# Nanobody design against a Bacillales S-adenosylmethionine decarboxylase proenzyme

The nanobody covered a surface formed mostly by β-strands on the S-adenosylmethionine decarboxylase proenzyme from Bacillales. Acidic side chains lay there among aromatic and aliphatic ones, and the binder met them with its three complementarity-determining regions (CDRs) and part of its framework.

Target sequence: MDGMGRHIISELWGCDEKKLNNLELIKQLILDTVKDTKAEIRKIVFHKFDPQGISGVVIFSESHVTIHSIPEHGYASIDIYSCHDQIDPKVSTENIAEVLHAKVSEKTEFTGEHGPVLFTNKEAASI

Starting nanobody: QLQLVESGGGLVQAGGSLRLSCTASGSAYTMGWFRQGPGKEREFVAVILGGSGRTYYVDSVKGRFTISRDNAKNTLYLQMNSLKSEDTAVYYCAAKRTVLSLRIDYWGKGTRVTVSS

The two are predicted to dock like this:
Amino acid sequence: MDGMGRHIISELWGCDEKKLNNLELIKQLILDTVKDTKAEIRKIVFHKFDPQGISGVVIFSESHVTIHSIPEHGYASIDIYSCHDQIDPKVSTENIAEVLHAKVSEKTEFTGEHGPVLFTNKEAASI
Amino acid sequence: QLQLVESGGGLVQAGGSLRLSCTASGSAYTMGWFRQGPGKEREFVAVILGGSGRTYYVDSVKGRFTISRDNAKNTLYLQMNSLKSEDTAVYYCAAKRTVLSLRIDYWGKGTRVTVSS
Repeated sequence: MDGMGRHIISELWGCDEKKLNNLELIKQLILDTVKDTKAEIRKIVFHKFDPQGISGVVIFSESHVTIHSIPEHGYASIDIYSCHDQIDPKVSTENIAEVLHAKVSEKTEFTGEHGPVLFTNKEAASI
Repeated sequence: QLQLVESGGGLVQAGGSLRLSCTASGSAYTMGWFRQGPGKEREFVAVILGGSGRTYYVDSVKGRFTISRDNAKNTLYLQMNSLKSEDTAVYYCAAKRTVLSLRIDYWGKGTRVTVSS
């Protein structure tokens, strides 16, 4: 299956630094993106850097979710590629931003036909 | 490879103003300012997002500092007003080259701001 998956890259700024460096929180948060689906988890890989920061990926069905956190900057990036519409990447990134207390976030969605589509977070963290 | 060069730092009395500039050697997506005060770790100051142009500031500078950019000149600015001694720091420009960059990959060498009482 090819071509019509949803791909969202999200930037999160102003996040809680302790949460960004909490491996178990980050792992659970990413796994929760598939909790309401029937997707089969294929692989889970997370790495905690010295002195801090986390990179992780969960591969499910023909899709993936990745995260990279930089706690010292209050920053995380999230990349969601979902074939077959098994998850809504927009909703998933909004939930992650809420848990991480992101003050501002920005999502860019890629489709195969029309190029990137910009979405912004309009929650109270916006200034 | 993207190069970032800050300028505009200096000595200023409390209550004064400075405008920092950061010239990039090419296009950058999201850009921001960080600072490192004496004996402290580098901390976030402000960001301007590459897609929307929305801005975010750390609480201690909100209302006093304004981040902006001129994409035609590949230049990022930080207007700093009502400066306080606690704003004394080396200020660093930072950037993500593209939306596909997974982290902040590029940093300037910094420009020193000293706020005297």

All structures and outcomes here were predicted computationally, and none was tested in an experiment. Residues are numbered sequentially along each chain, without an antibody numbering scheme. Each candidate was made from, and compared with, the current lead, which at first was the starting nanobody.

## 1. T30N

Thr30, in the binder's CDR1, hydrogen bonded to the target's Glu11 and rested against both that residue and Trp13. With asparagine in its place, the nanobody was predicted to bind much more weakly, and the mutation was dropped.

The candidate could not be placed reliably on the target, so its contacts were unknown. Asparagine can also form hydrogen bonds, but its longer, flat amide probably could not reproduce the fit of threonine's hydroxyl and methyl groups.

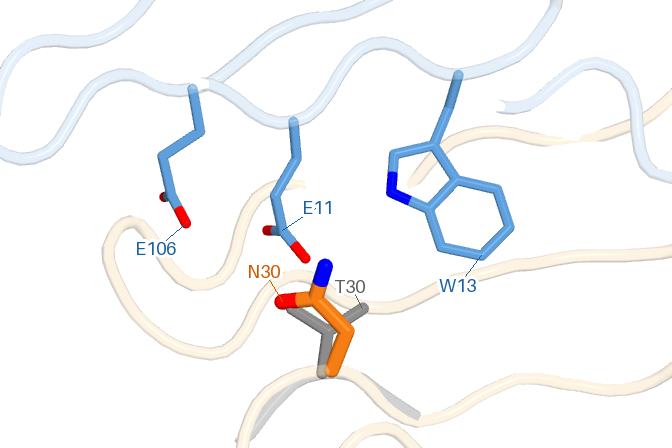
T30N laid onto the earlier design's pose, with the old side chain in gray, the new one in orange, and target residues Glu11, Trp13 and Glu106 in blue. Throughout, dashed lines are the polar contacts of just the one model drawn; the text follows the consensus of the predictions, so the two can differ.

## 2. S52Y

In CDR2, Ser52 used both its backbone and its hydroxyl to hydrogen bond with the target's Glu106. Predicted binding was weaker with tyrosine, so serine stayed.

No dependable model of the complex emerged. Tyrosine carries its hydroxyl much farther from the backbone, which would likely prevent the two from gripping the same carboxylate.

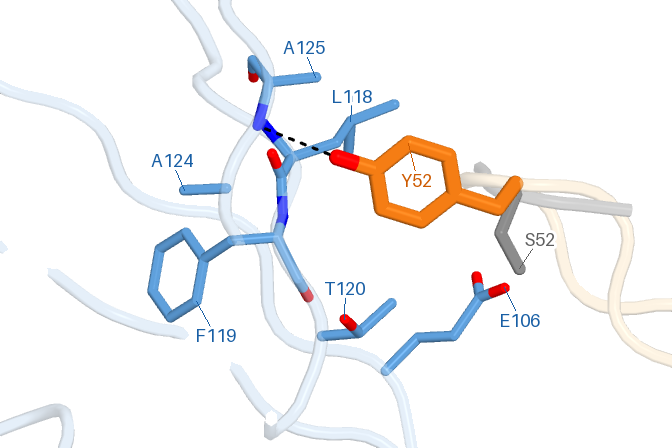
S52Y with target residues including Glu106, Leu118, Phe119 and Thr120.

## 3. S52H

This candidate put histidine in place of the same binder serine, the partner of target Glu106. It was a poorer predicted binder than the current lead and was set aside.

Its position on the target was again uncertain. Histidine is smaller than tyrosine and can donate a hydrogen bond, so the two results together suggested that the site needed serine's short reach as well as its polarity.

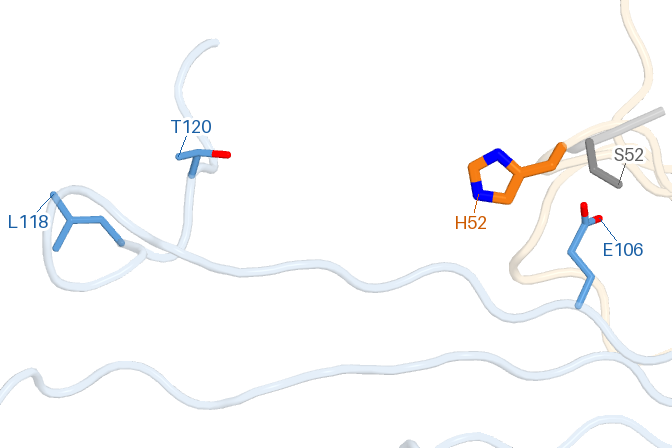
S52H with target residues Glu106, Leu118 and Thr120.

## 4. Y29E + R54K

Tyr29 of CDR1 hydrogen bonded to the target's Glu106 and Thr108. Arg54 of CDR2 lay against target Val104 and hydrogen bonded to the backbone of target Asn121. Changing them to glutamate and lysine was expected to reduce affinity sharply, and neither mutation was kept.

There was no trustworthy pose to inspect. Repulsion between the new glutamate and target Glu106 was a plausible cause, since lysine preserved the charge at position 54, but the two mutations were not separated.

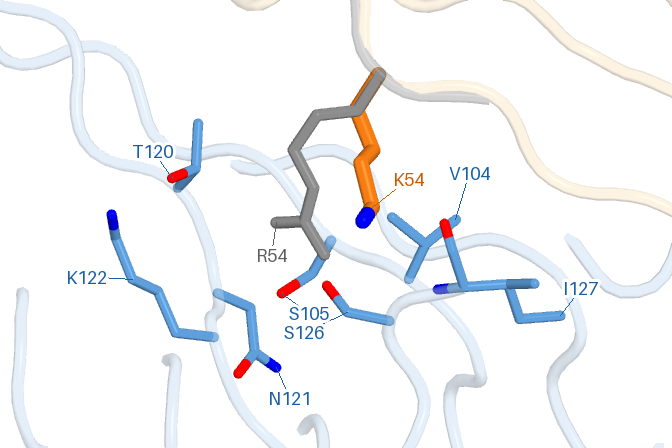
R54K laid onto the earlier design's pose, with target residues including Val104, Ser105 and Asn121.

## 5. L102W

Leu102, in CDR3, engaged the target only through a backbone hydrogen bond to Ser77. The tryptophan variant was predicted to bind more tightly and became the current lead.

Trp102 settled against the target's His68 and Ile70, and its backbone bonded to target Tyr75 instead. Nearby, binder Leu100 lost contact with target Ile9. The gain could have come from the broad indole ring covering more of the sheet, from the changed backbone pairing, or from both.

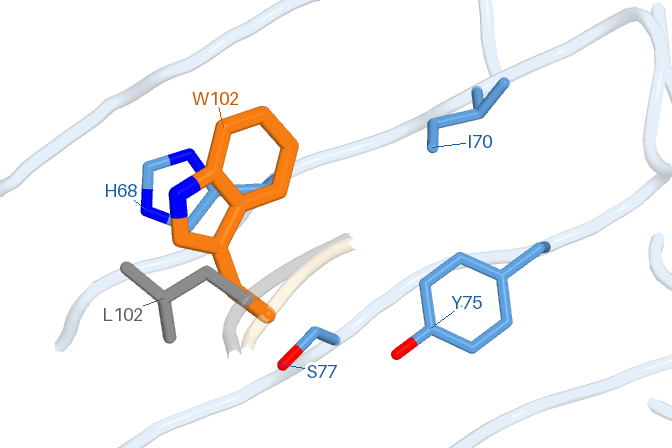
L102W with target residues His68, Ile70, Tyr75 and Ser77.

## 6. R54S

In the current lead, binder Arg54 touched the target's Val104 and hydrogen bonded to the backbone of its Ser105. Shortening it to serine was expected to enhance affinity, and the mutation was carried forward with L102W.

Ser54 made no persistent contact with the target, but binder Leu49 now reached target Ser105. Removing a long, flexible side chain may have let CDR2 sit more comfortably, in which case arginine's contacts had cost more than they contributed.

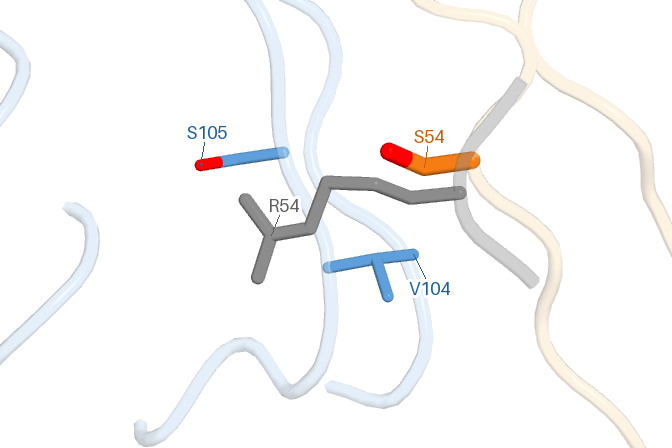
R54S with target residues Val104 and Ser105.

## 7. G26W

Gly26, at the start of CDR1, had no lasting contact with the target. Replacing it with tryptophan left predicted binding essentially unchanged, and the current lead kept its glycine.

The tryptophan found no stable partner either. The position probably lay too far from the target for even a large ring to matter.

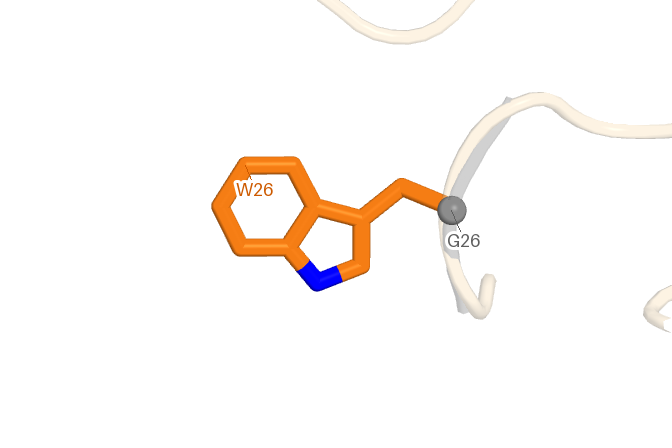
G26W with the old binder laid onto the new pose and no target residue near enough to be drawn.

## 8. T30S

Binder Thr30 still hydrogen bonded to the target's Glu11 and nestled against Glu11 and Trp13. Serine, which lacks only threonine's methyl group, made predicted binding far weaker and was rejected.

Ser30 kept the hydrogen bond and the Trp13 contact but no longer fitted closely against Glu11. Elsewhere, binder Tyr29 lost its bond to target Glu106, and binder Leu49 and Tyr56 parted from target Ser105 and Gly14, respectively. CDR3 gained contacts with target Tyr75 and Ser77, evidently without compensating. The methyl group seemed to help seat the surrounding loops.

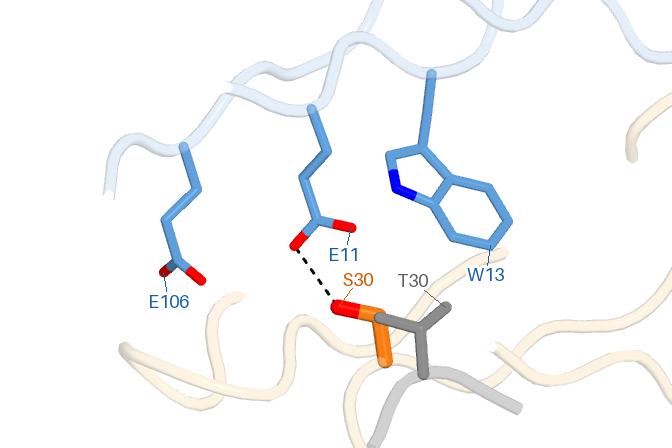
T30S with target residues Glu11, Trp13 and Glu106.

## 9. W102N

Asparagine replaced binder Trp102, which leaned on the target's His68 and made a backbone hydrogen bond to its Tyr75. This candidate was predicted to bind more weakly, so tryptophan remained.

Asn102 still touched His68, but its backbone bond returned to target Ser77, as with the original leucine. That switch may have marked a less favorable placement of CDR3.

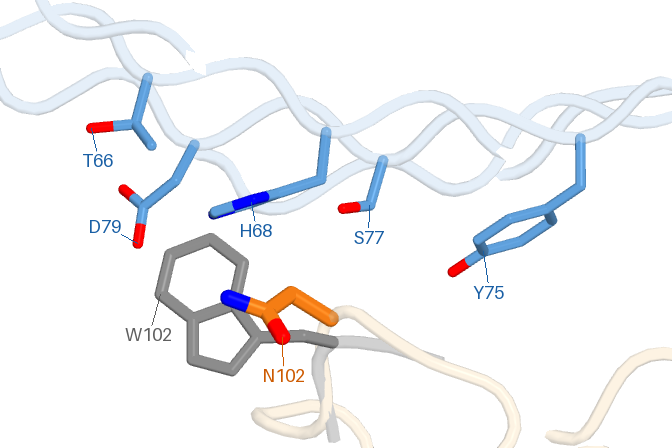
W102N with target residues including His68, Tyr75 and Ser77.

## 10. Y29H + I104L

Binder Tyr29 hydrogen bonded to the target's Glu106 and Thr108, while Ile104 of CDR3 lay against target Trp13. With histidine and leucine at these positions, the candidate was a better predicted binder and took over as the current lead.

His29 retained only the Glu106 bond, and Leu104 stayed on Trp13. Binder Lys96 lost its hydrogen bond to target Tyr75. These contacts did not explain the improvement, and neither mutation could be credited alone.

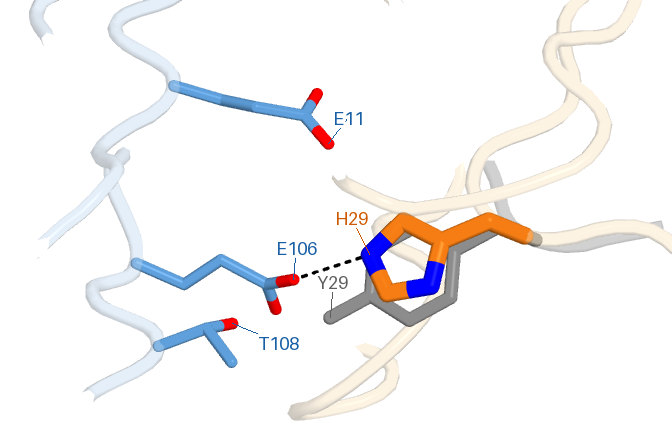
Y29H with target residues Glu11, Glu106 and Thr108.

## 11. V47M + G53N

Val47, on the binder strand leading into CDR2, contacted the target's Trp13, and Gly53 within the loop just grazed target Glu106. Methionine and asparagine together were expected to reduce affinity greatly, and both were discarded.

Met47 still met Trp13, Asn53 had no consistent partner, and binder Thr30 lost its close fit against target Glu11. A longer side chain might have crowded Trp13, or losing glycine might have strained the loop. This candidate alone could not distinguish the two.

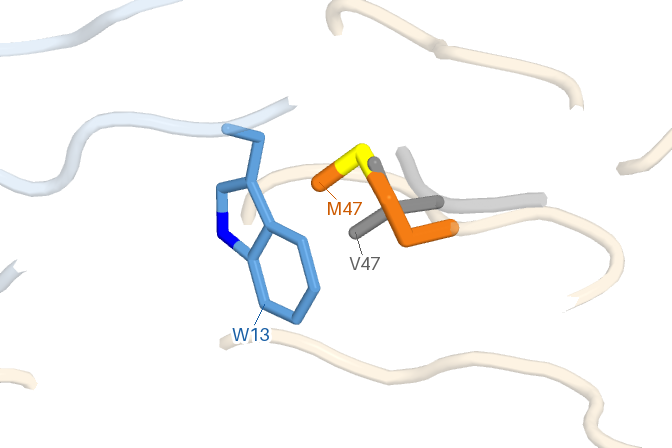
V47M with target residue Trp13.

## 12. L49V + G51S

Leu49 of CDR2 spanned the target's Glu11, Trp13, Val104, Ser105 and Glu106, and the backbone of binder Gly51 hydrogen bonded to Glu106. Predicted binding was weaker with valine and serine, leaving the current lead in place.

Ser51 added a side-chain bond to Glu106, and binder His29 gained one to Glu11. However, Val49 fell short of Ser105, and binder Thr30 no longer pressed against Glu11. The lost packing may have outweighed the new hydrogen bonds, although each mutation's share was unknown.

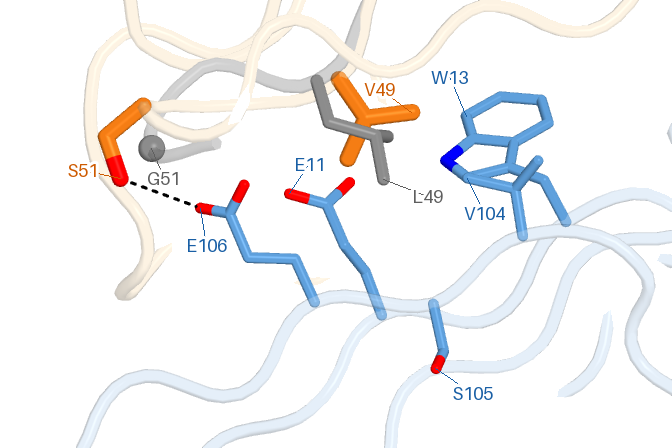
L49V + G51S with target residues Glu11, Trp13, Val104, Ser105 and Glu106.

## 13. H29F + L104I

Binder His29, hydrogen bonded to target Glu106, became phenylalanine, while binder Leu104, resting on target Trp13, reverted to isoleucine. The result was a far poorer predicted binder and was not retained.

Phe29 only brushed the target's Glu11, Glu106 and Thr108, and Ile104 touched target Trp13 and Tyr75. Binder Phe34 gained contact with Trp13, but binder Leu49 and Trp102 lost target Ser105 and Ile70, respectively. Because earlier leads had tolerated isoleucine, the likelier cause was phenylalanine, whose ring cannot hydrogen bond to the nearby glutamates.

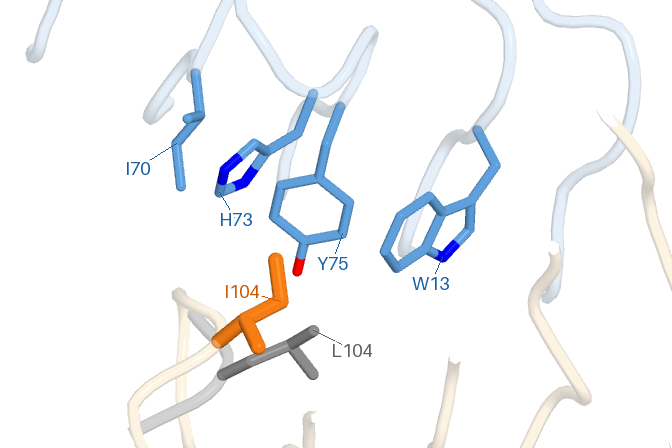
L104I with target residues Trp13, Ile70, His73 and Tyr75.

## 14. V47M

Here methionine replaced binder Val47, next to target Trp13, with no accompanying mutation. The nanobody was predicted to bind far more weakly, and valine was kept.

Met47 remained on Trp13, but binder Leu49 lost contact with that ring. Binder Thr30 again lost its packing against target Glu11, although binder His29 gained a hydrogen bond there. Methionine's extra length probably displaced its neighbors, and this mutation was enough to account for a loss like that of candidate 11.

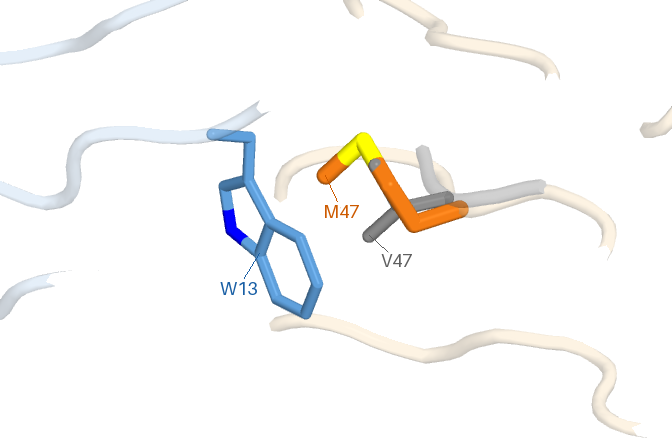
V47M with the target's Trp13.

## 15. W102T

Binder Trp102 covered the target's His68 and Ile70 and made a backbone hydrogen bond to its Tyr75. With threonine, predicted binding was about the same, and the current lead was unchanged.

Thr102 gave up Ile70 but kept the His68 contact and the Tyr75 bond, so a large ring appeared unnecessary. Tryptophan and threonine shared this backbone pairing, whereas the less favored leucine and asparagine paired with target Ser77. Backbone placement may therefore have mattered more than side-chain size.

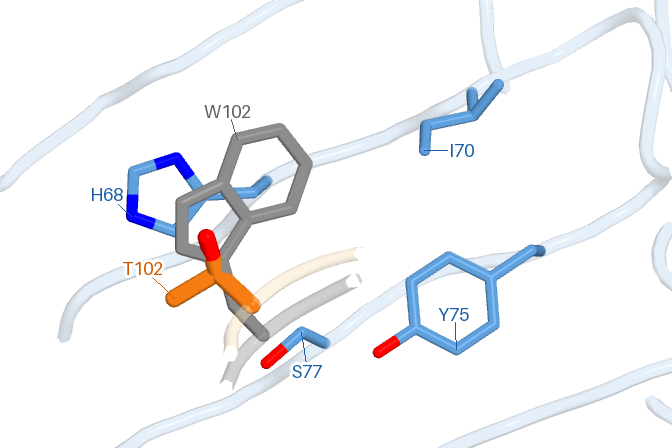
W102T with target residues His68, Ile70, Tyr75 and Ser77.

## The final design

The best design overall was candidate 10, carrying Y29H + R54S + L102W + I104L. It was predicted to bind much more tightly than the starting nanobody, and its interface was modelled with confidence.

Final nanobody: QLQLVESGGGLVQAGGSLRLSCTASGSAHTMGWFRQGPGKEREFVAVILGGSGSTYYVDSVKGRFTISRDNAKNTLYLQMNSLKSEDTAVYYCAAKRTVLSWRLDYWGKGTRVTVSS

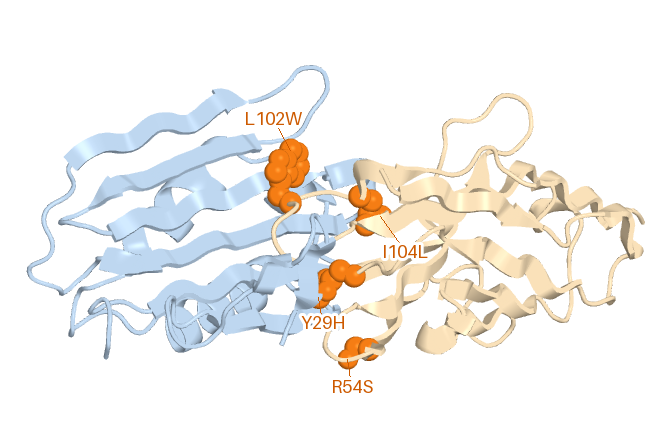
The whole final complex, with the target in pale blue, the binder in pale orange, and side chains that differ from the start as orange spheres.

## What this target wanted from a binder

Around the target's Trp13 and Glu11, the predictions favored a precise fit. Binder Phe44, Val47, Leu49 and Leu104 gave the tryptophan a hydrophobic surround, while binder Thr30 hydrogen bonded to the glutamate and Lys96 formed a salt bridge with it. Target Glu106 was best served by hydrogen bond donors: the binder's His29, Gly51 backbone and compact Ser52.

Farther out, binder Tyr56 covered target Gly14, Lys103 and Val104, and binder Val99 and Leu100 covered target Phe110, though these positions were never varied. At binder position 102, the predictions favored tryptophan or threonine, touching target His68 with a backbone bond to target Tyr75. At position 54, they preferred a small serine to arginine.

The binder changes to avoid, according to the predictions, were serine or asparagine at 30, methionine at 47, bulky rings at 52 and asparagine at 102. Paired mutations argued more tentatively against an acidic or purely nonpolar side chain at 29, and against shortening Leu49 while replacing Gly51.